Reading a nanobody interface on phosphoribosyl-ATP pyrophosphatase

Our target is phosphoribosyl-ATP pyrophosphatase, an enzyme of histidine biosynthesis. The site spans helices and a loop, mixing charged groups with tyrosines and a nonpolar patch.

Target sequence: MSDVLQSLYGTVTRRKSENREGSYTCYLFEQGLDKILKKCGEECSEVIIAAKNGNNHETVMEISDLLYHLTVLMVQEGITPEAVEAELEKRSHKTGNLKKFHKADRNT

Starting nanobody: QLQLVESGGGLVQAGGSMRLSCAASGTIKNSYLGWHRQAPGKQRELVAKIVDEDTTYDDSVKGRFTISRDNTKNTVYLQMNSLKVEDTAVYYCAAVFEGYVERTYWGQGTQVTVSS

In silico complex, binder last:
Amino acid sequence: MSDVLQSLYGTVTRRKSENREGSYTCYLFEQGLDKILKKCGEECSEVIIAAKNGNNHETVMEISDLLYHLTVLMVQEGITPEAVEAELEKRSHKTGNLKKFHKADRNT
Amino acid sequence: QLQLVESGGGLVQAGGSMRLSCAASGTIKNSYLGWHRQAPGKQRELVAKIVDEDTTYDDSVKGRFTISRDNTKNTVYLQMNSLKVEDTAVYYCAAVFEGYVERTYWGQGTQVTVSS
């Protein structure tokens, strides 16, 4: 999971510097933060619609679109995948189940 | 593999109108979309493009052609008005999809012939 998101982040970062005609990613960076934020909101709404319709394939596609646009936002604002992962890791460490599960499974 | 299928071409009188359609086998949302044309003996040239809500046109067609899309039908359109003999060409739909791989997909083309 993190390897795929790291790879996406790298790709989006590279495209920001390319200023390439025919690139949707370059278009987003040219339009700027407000456009990127609008797209993030739109994709989140599409995830909700797809999920409510019970269409798993469409839901996967919309979640992927949302993750892509969130990645564009992260690049635009200088937010690294490592920073987000560190916050998630911190929250994961605080669960009592992990501590209890850790001891029992390792010694059996 | 994404497939693009153009339709709507044919023979039309100068000054007339025609609408081309391009149906995609997958979503065209968040895509760089365009119409290109190739006249006999010429290179393929961009006619119109649409990215999100923004449209761009070749100078030779500004004010006469309109690109649009319907994301719910995965279809992009080219409305061609005030057609001229020099608009005669094979018209190709093109799409560039975002993701890990930016690849251009082309339709097989539809012939537009404008007679005087």
């Amino acid at each position: 999971m993190s390897d795929v998101l790291q790879s996406l982040y790298g790709t989006v970062t590279r495209r920001k510097s390319e200023n390439r005609e025919g690139s949707y990613t370059c278009y987003l960076f040219e339009q700027g933060l407000d456009k990127i934020l609008k797209k993030c909101g739109e994709e989140c709404s599409e995830v909700i619609i797809a999920a409510k319709n019970g269409n798993n394939h469409e839901t996967v596609m919309e979640i992927s679109d949302l993750l892509y646009h969130l990645t564009v936002l992260m690049v635009q604002e200088g937010i690294t995948p490592e920073a987000v992962e560190a916050e998630l890791e911190k929250r994961s460490h605080k669960t009592g189940n992990l501590k209890k599960f850790h001891k029992a499974d390792r010694n059996t | 593999q994404l497939q693009l299928v153009e339709s709507g071409g044919g023979l039309v009188q100068a000054g007339g109108s025609m609408r081309l359609s391009c149906a995609a086998s997958g979503t065209i949302k968040n895509s760089y979309l365009g119409w290109h044309r190739q006249a006999p003996g010429k290179q393929r040239e961009l006619v119109a493009k649409i990215v999100d809500e923004d449209t761009t046109y070749d100078d030779s067609v500004k004010g006469r052609f309109t690109i649009s899309r319907d994301n719910t039908k995965n279809t992009v359109y080219l409305q061609m008005n005030s057609l001229k003999v020099e608009d005669t060409a094979v018209y190709y739909c093109a799409a560039v999809f975002e993701g890990y791989v930016e690849r251009t997909y082309w339709g097989q083309g539809t012939q537009v012939t404008v007679s005087s």

Every structure and binding outcome here is computed rather than measured. Numbering runs sequentially along each chain, not by an antibody scheme. Each round makes swaps in the nanobody's binding loops, CDR1 to CDR3, and is compared with the baseline, the best design so far.

1. V51L changes a CDR2 valine resting on target Tyr24 and Tyr27, and Y100K a CDR3 tyrosine lying against target Val4 and Leu8. Does predicted affinity rise or fall? Result: It falls, and the baseline stays. No reliable bound structure emerges, though lysine's charge plausibly suits that nonpolar patch poorly.

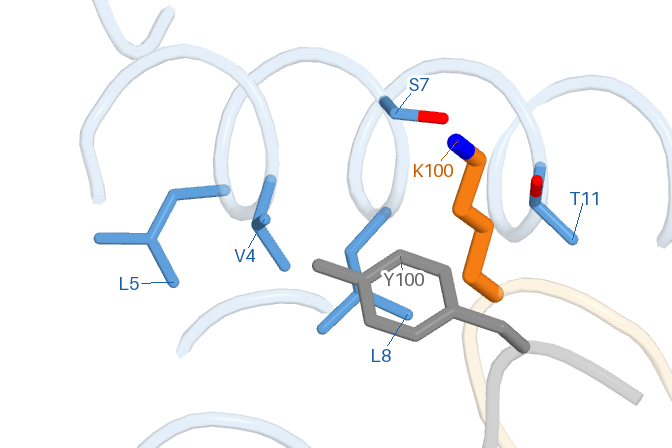
Y100K near target Val4 and Leu8, with the old side chain gray, the new one orange and target residues blue. Only one of the repeated predictions is pictured each time, with dashes for its possible hydrogen bonds; the text counts only contacts that most of the models share.

2. Y32L replaces a CDR1 tyrosine that hydrogen-bonds to target Glu21 and touches Gly22, while G99K replaces a CDR3 glycine grazing target Thr11. What would you anticipate? Result: Essentially no predicted change, so neither is kept. Leu32 retains only the Gly22 contact, while Lys99 pairs with target Asp65 and leans on Tyr68. Gains and losses may cancel.

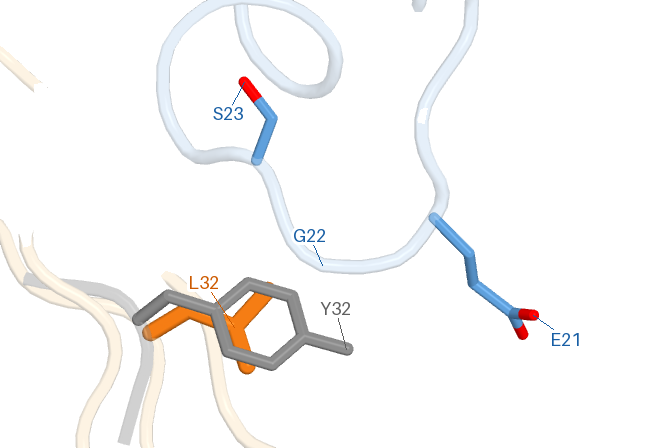
Y32L beside target Glu21, Gly22 and Ser23.

3. D52F and D54N replace two CDR2 aspartates lying on target Tyr27. The first forms salt bridges with target Lys35 and Lys39, and the second hydrogen-bonds to Tyr27. Is binding preserved? Result: No, it is predicted to weaken. The new contacts are uncertain, but removing negative charge beside two lysines could contribute.

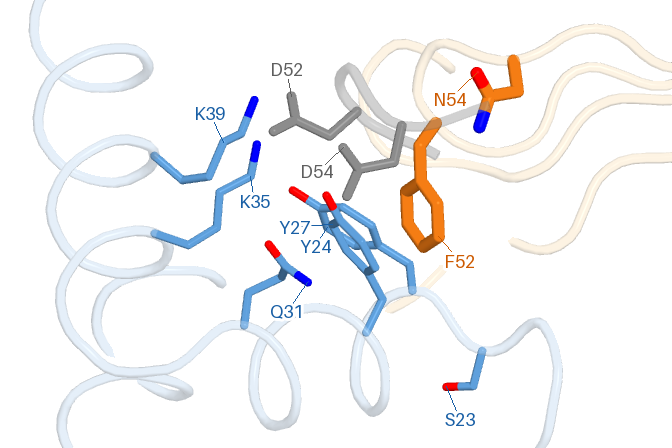
D52F and D54N near target Tyr27, Lys35 and Lys39.

4. T27W enlarges a CDR1 threonine that just reaches target Met61, and D54Y replaces the aspartate bonded to target Tyr27. Help, hindrance or neither? Result: Neither, by prediction, and the baseline stands. The binder's Trp27 meets target Met61, Glu62 and Asp65, but its Lys29 loses a salt bridge to Asp65. Tyr54 touches target Tyr27 without the hydrogen bond. Added packing perhaps offsets lost polar contacts.

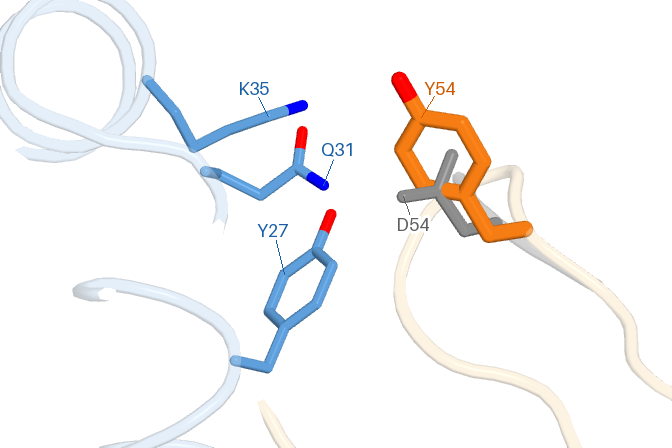
D54Y beside target Tyr27, Gln31 and Lys35.

5. D52K reverses the charge facing target Lys35 and Lys39, and V101L alters a CDR3 residue with no lasting target contact. Stronger binder or weaker? Result: A weaker one is predicted. Repulsion between lysines is a reasonable guess, though there is no trustworthy structure to check.

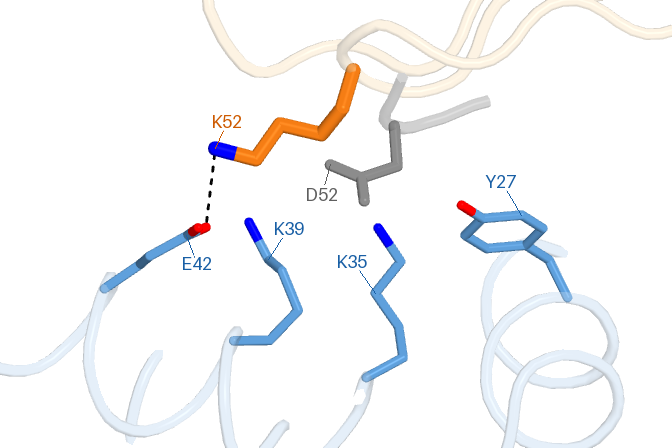
D52K near target Lys35, Lys39 and Glu42.

6. Y32V shrinks the tyrosine at target Glu21 and Gly22. E102L replaces a CDR3 glutamate that pairs with target Arg15 and Arg20 and hydrogen-bonds to Ser23. Should affinity increase? Result: Yes, an increase is expected, and both swaps enter the baseline. Val32 nestles against target Gly22, Ser23 and Tyr24, and Leu102 against Arg20. A closer fit to this loop may outweigh the lost polar bonds.

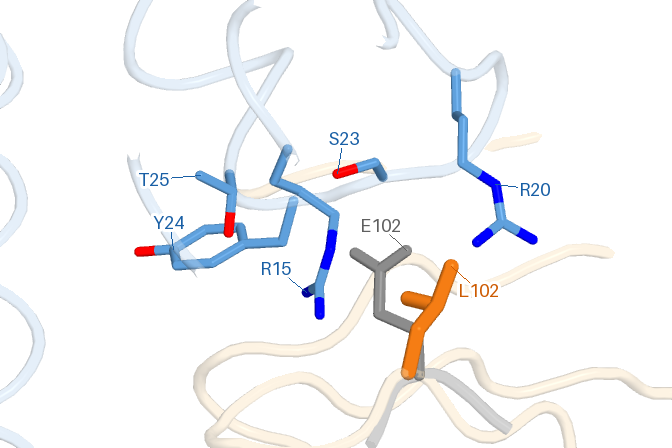
E102L beside target Arg15, Arg20 and Ser23.

7. V51W and D54Y put aromatic rings in place of the valine on target Tyr24 and Tyr27 and the aspartate bonded to Tyr27. Is affinity gained or lost? Result: A large loss is predicted, with no dependable bound arrangement. Since D54Y is tolerated in round 4, suspicion falls on tryptophan's bulk.

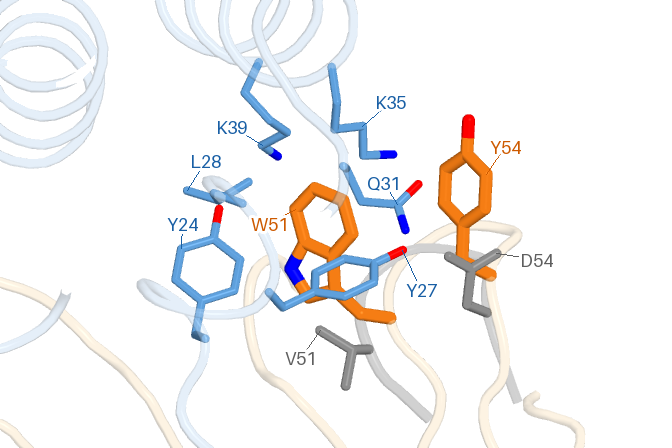
V51W and D54Y near target Tyr24 and Tyr27.

8. D52S removes a charge that attracts target Lys35 and Lys39 but also sits near Glu42. L102I reshapes the leucine on target Arg20. What outcome would you expect? Result: Computed binding stays about level, so the baseline is unchanged. Ser52 keeps contact with target Tyr27 and hydrogen-bonds to Lys35, while Ile102 only skims the arginines. Relief from Glu42 may help repay the lost salt bridges.

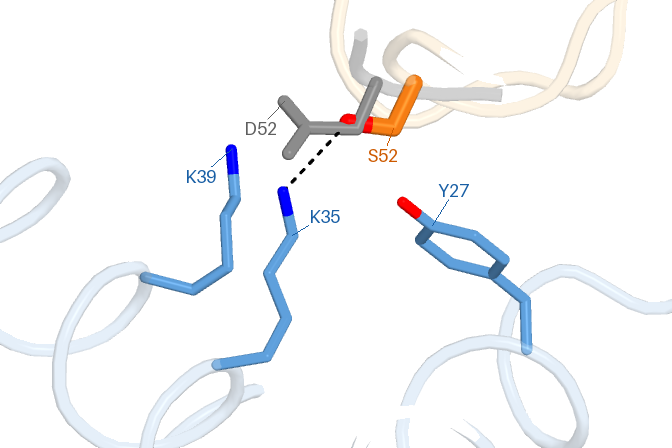
D52S beside target Tyr27, Lys35 and Lys39.

9. V51L lengthens the valine against target Tyr24 and Tyr27, and G99E adds an acid where glycine brushes target Leu8, Thr11 and Arg15. Does binding hold up? Result: No, predicted binding drops, and the nanobody cannot be placed reliably. Sharing V51L with round 1 hints at crowding, although neither round isolates it.

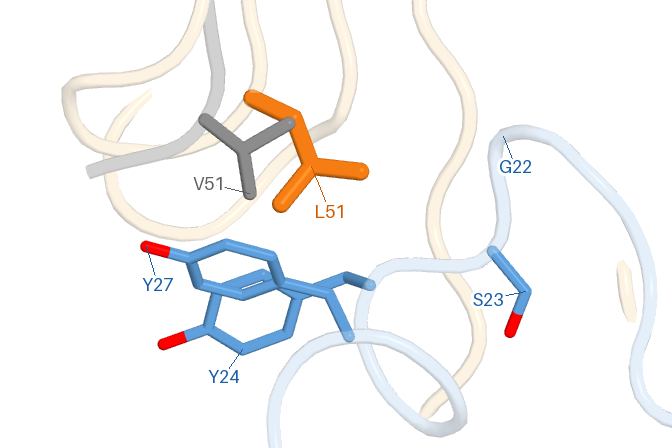
V51L near target Tyr24 and Tyr27.

10. N30Q extends a CDR1 asparagine that touches target Tyr24 and hydrogen-bonds to Lys39 and Glu43. V51L accompanies it at target Tyr24 and Tyr27. What is your verdict? Result: A severe hindrance to predicted binding. The contacts are unresolved, but an extra methylene could carry the amide past its partners.

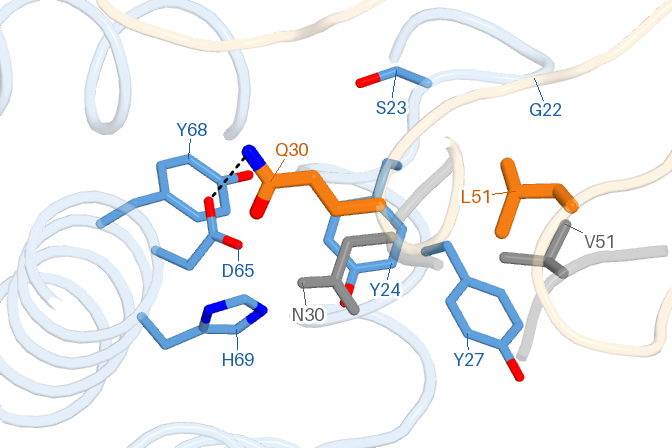
N30Q and V51L near target Tyr24, Tyr27 and His69.

11. D52N neutralizes the aspartate at target Lys35 and Lys39, and G99Y adds a ring where glycine skims target Leu8, Thr11 and Arg15. Stronger or weaker? Result: Neither; modelled binding is equivalent, and both are set aside. Asn52 makes only glancing contacts, while Tyr99 hydrogen-bonds to target Asp65 and rests on Tyr68, possibly compensating.

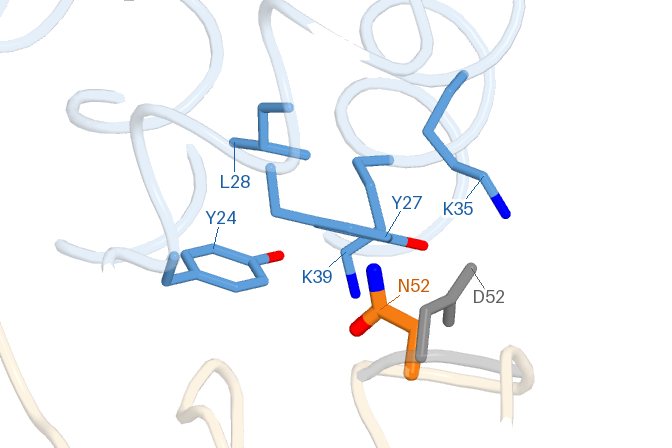
D52N beside target Tyr27, Lys35 and Lys39.

12. In CDR3, V96T alters a valine grazing target Gly22. Y100F removes the hydroxyl from a tyrosine that lies on target Val4, Ser7 and Leu8 and bonds to Val4's backbone. Is higher affinity expected? Result: Yes, the prediction improves, and both join the baseline. Thr96 remains peripheral, and Phe100 keeps the ring's packing. This largely nonpolar patch may prefer a ring with no hydroxyl to pull out of water.

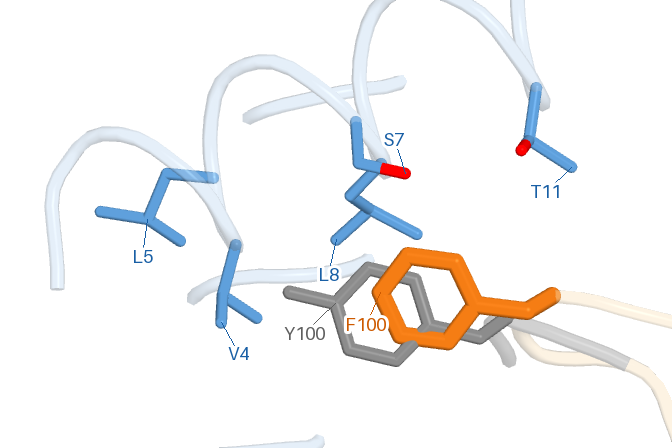
Y100F beside target Val4, Ser7 and Leu8.

13. T96H enlarges the threonine near target Gly22, and F100Y returns the hydroxyl to the ring on target Val4, Ser7 and Leu8. Does this gain or lose affinity? Result: It loses predicted affinity. His96 hardly reaches the target, while Tyr100 bonds to target Ser7 and, through its backbone, Arg15, but leaves Val4. This fits a preference for phenylalanine, though histidine may share the blame.

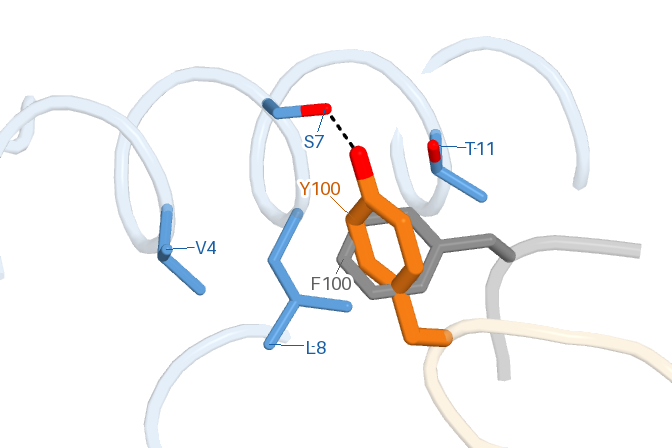
F100Y near target Val4, Ser7 and Leu8.

14. N30M replaces the asparagine bonded to target Tyr24, Lys39 and Glu43, and V51Q the valine on target Tyr24 and Tyr27. What do you foresee? Result: A steep decline in computed binding. Met30 lies against target Tyr24, Asp65, Tyr68 and His69 without those hydrogen bonds, and Gln51 loses Tyr24 and the backbone bond to Tyr27. The new packing apparently cannot replace what is lost.

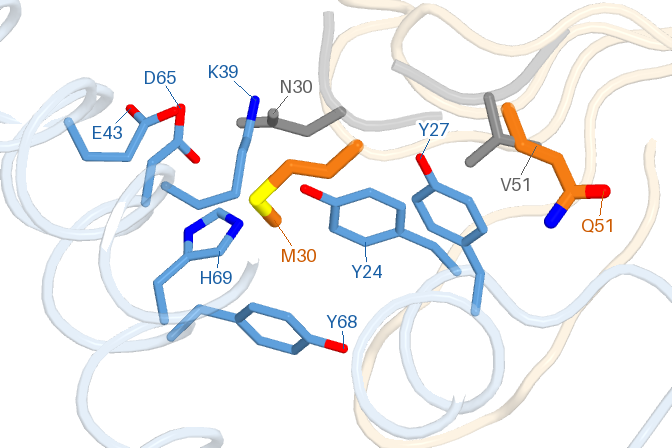
N30M and V51Q among target Tyr24, Tyr27, Lys39 and Glu43.

15. E98D shortens a CDR3 glutamate that pairs with target Arg15 and hydrogen-bonds along Ser23 to Thr25. G99Y replaces the glycine brushing target Leu8 and Thr11. Is binding preserved? Result: Preserved and greatly improved in the prediction, so both are carried forward. Asp98 still holds target Arg15, Ser23 and Thr25, while Tyr99 bonds to Asp65 and meets Tyr68. Because G99Y brings no net gain in round 11, the shorter acid may matter, or D52N may have masked a benefit there.

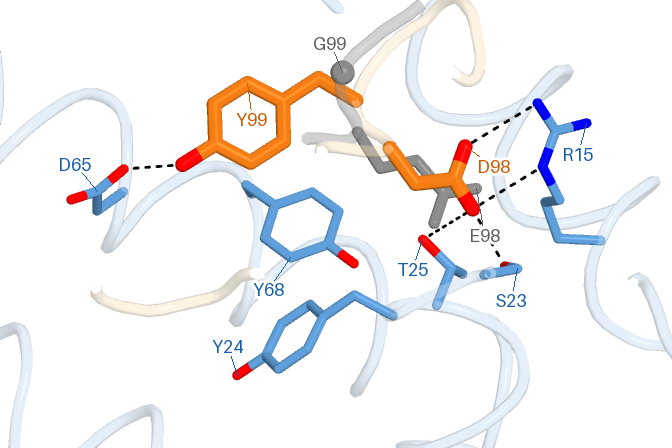
E98D and G99Y near target Arg15, Thr25, Asp65 and Tyr68.

16. V51M lengthens the valine on target Tyr24 and Tyr27, and D54L replaces the aspartate bonded to Tyr27. Do they help or hinder? Result: They greatly hinder modelled binding. Both new side chains touch target Tyr27, but both positions lose their hydrogen bonds to it, and Met51 misses Tyr24. Shape seems to matter more here than greasiness.

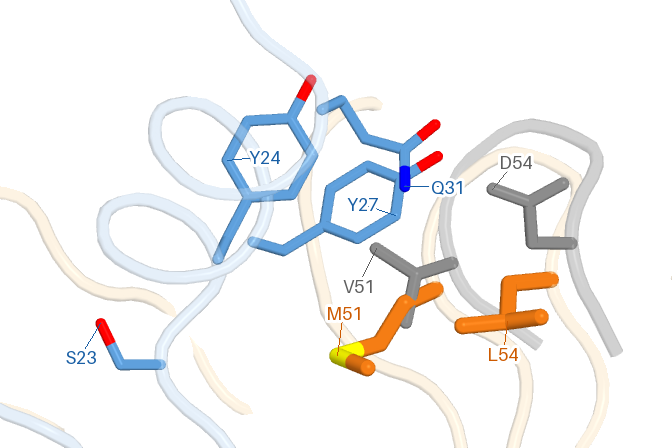
V51M and D54L beside target Tyr24 and Tyr27.

17. N30Q lengthens the amide bonded to target Tyr24, Lys39 and Glu43, while V51T puts a similarly sized polar residue at target Tyr24 and Tyr27. Is this a stronger binder or a weaker one? Result: Weaker, by prediction. Gln30 trades its hydrogen bonds for packing toward target Asp65 and Tyr68. Thr51 loses the backbone bond but keeps both tyrosines, perhaps explaining a milder loss than in round 10.

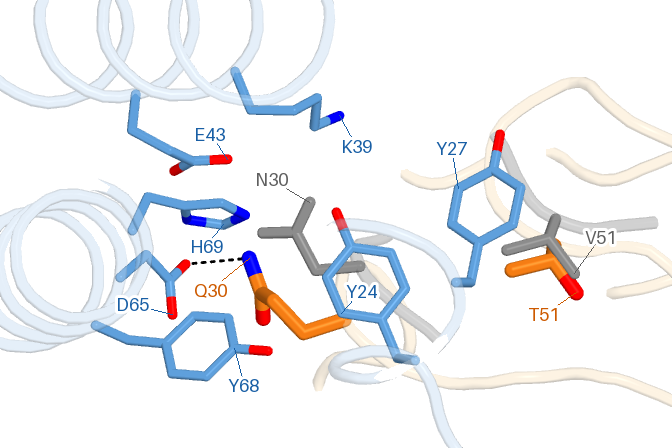
N30Q and V51T among target Tyr24, Tyr27, Glu43 and Asp65.

18. Y99Q replaces the ring at target Asp65 and Tyr68, and L102E the leucine on target Arg20 and Ser23. Would you expect higher affinity? Result: No; essentially no change is expected, and the baseline stays. Gln99 keeps only Tyr68, while Glu102 forms a salt bridge with Arg20. The effects may balance, or both positions may be permissive.

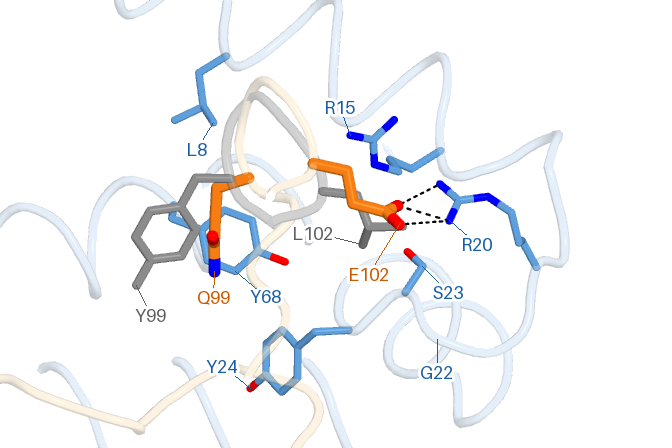
Y99Q and L102E near target Arg20, Ser23 and Tyr68.

The best design overall comes from round 15. It carries Y32V, V96T, E98D, G99Y, Y100F and E102L, has a confidently modelled interface, and is predicted to bind far better than the start.

Final sequence: QLQLVESGGGLVQAGGSMRLSCAASGTIKNSVLGWHRQAPGKQRELVAKIVDEDTTYDDSVKGRFTISRDNTKNTVYLQMNSLKVEDTAVYYCAATFDYFVLRTYWGQGTQVTVSS

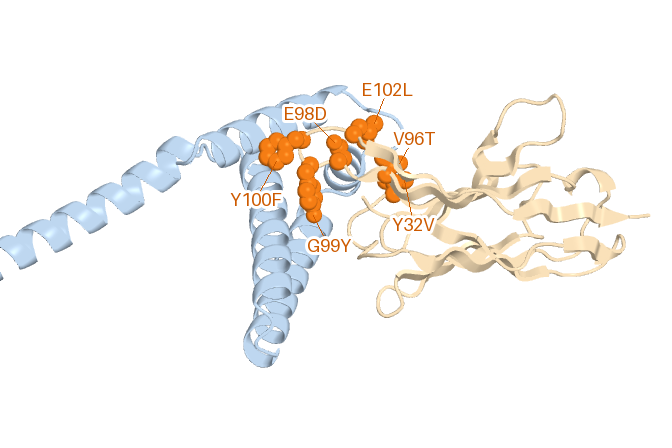
The final complex, with the target pale blue, the binder pale orange and side chains that differ from the start as orange spheres.

So what does this target want? Swaps come in pairs throughout, so preferences at single positions are inferences. The predictions favor keeping binder Asn30, whose short amide reaches target Lys39 and Glu43, and compact Val51 against target Tyr24 and Tyr27. Around them, charges match: binder Lys29 meets target Glu43, Glu62 and Asp65, binder Lys49 meets target Glu21, and binder Asp52 and Glu53 meet target Lys35 and Lys38. Binder Asp54 adds a hydrogen bond to target Tyr27.

In CDR3, the favored combination is a short acid at 98 for target Arg15, tyrosine at 99 for target Asp65 and Tyr68, and phenylalanine at 100 for target Ser7 and Leu8. Binder Val32 and Leu102 fit the target's loop, although 102 appears tolerant. Small polar residues are also accepted at binder position 52. The predictions argue against longer side chains at 30, larger or polar ones at 51, a bulky ring or positive charge at 52, and lysine at 100.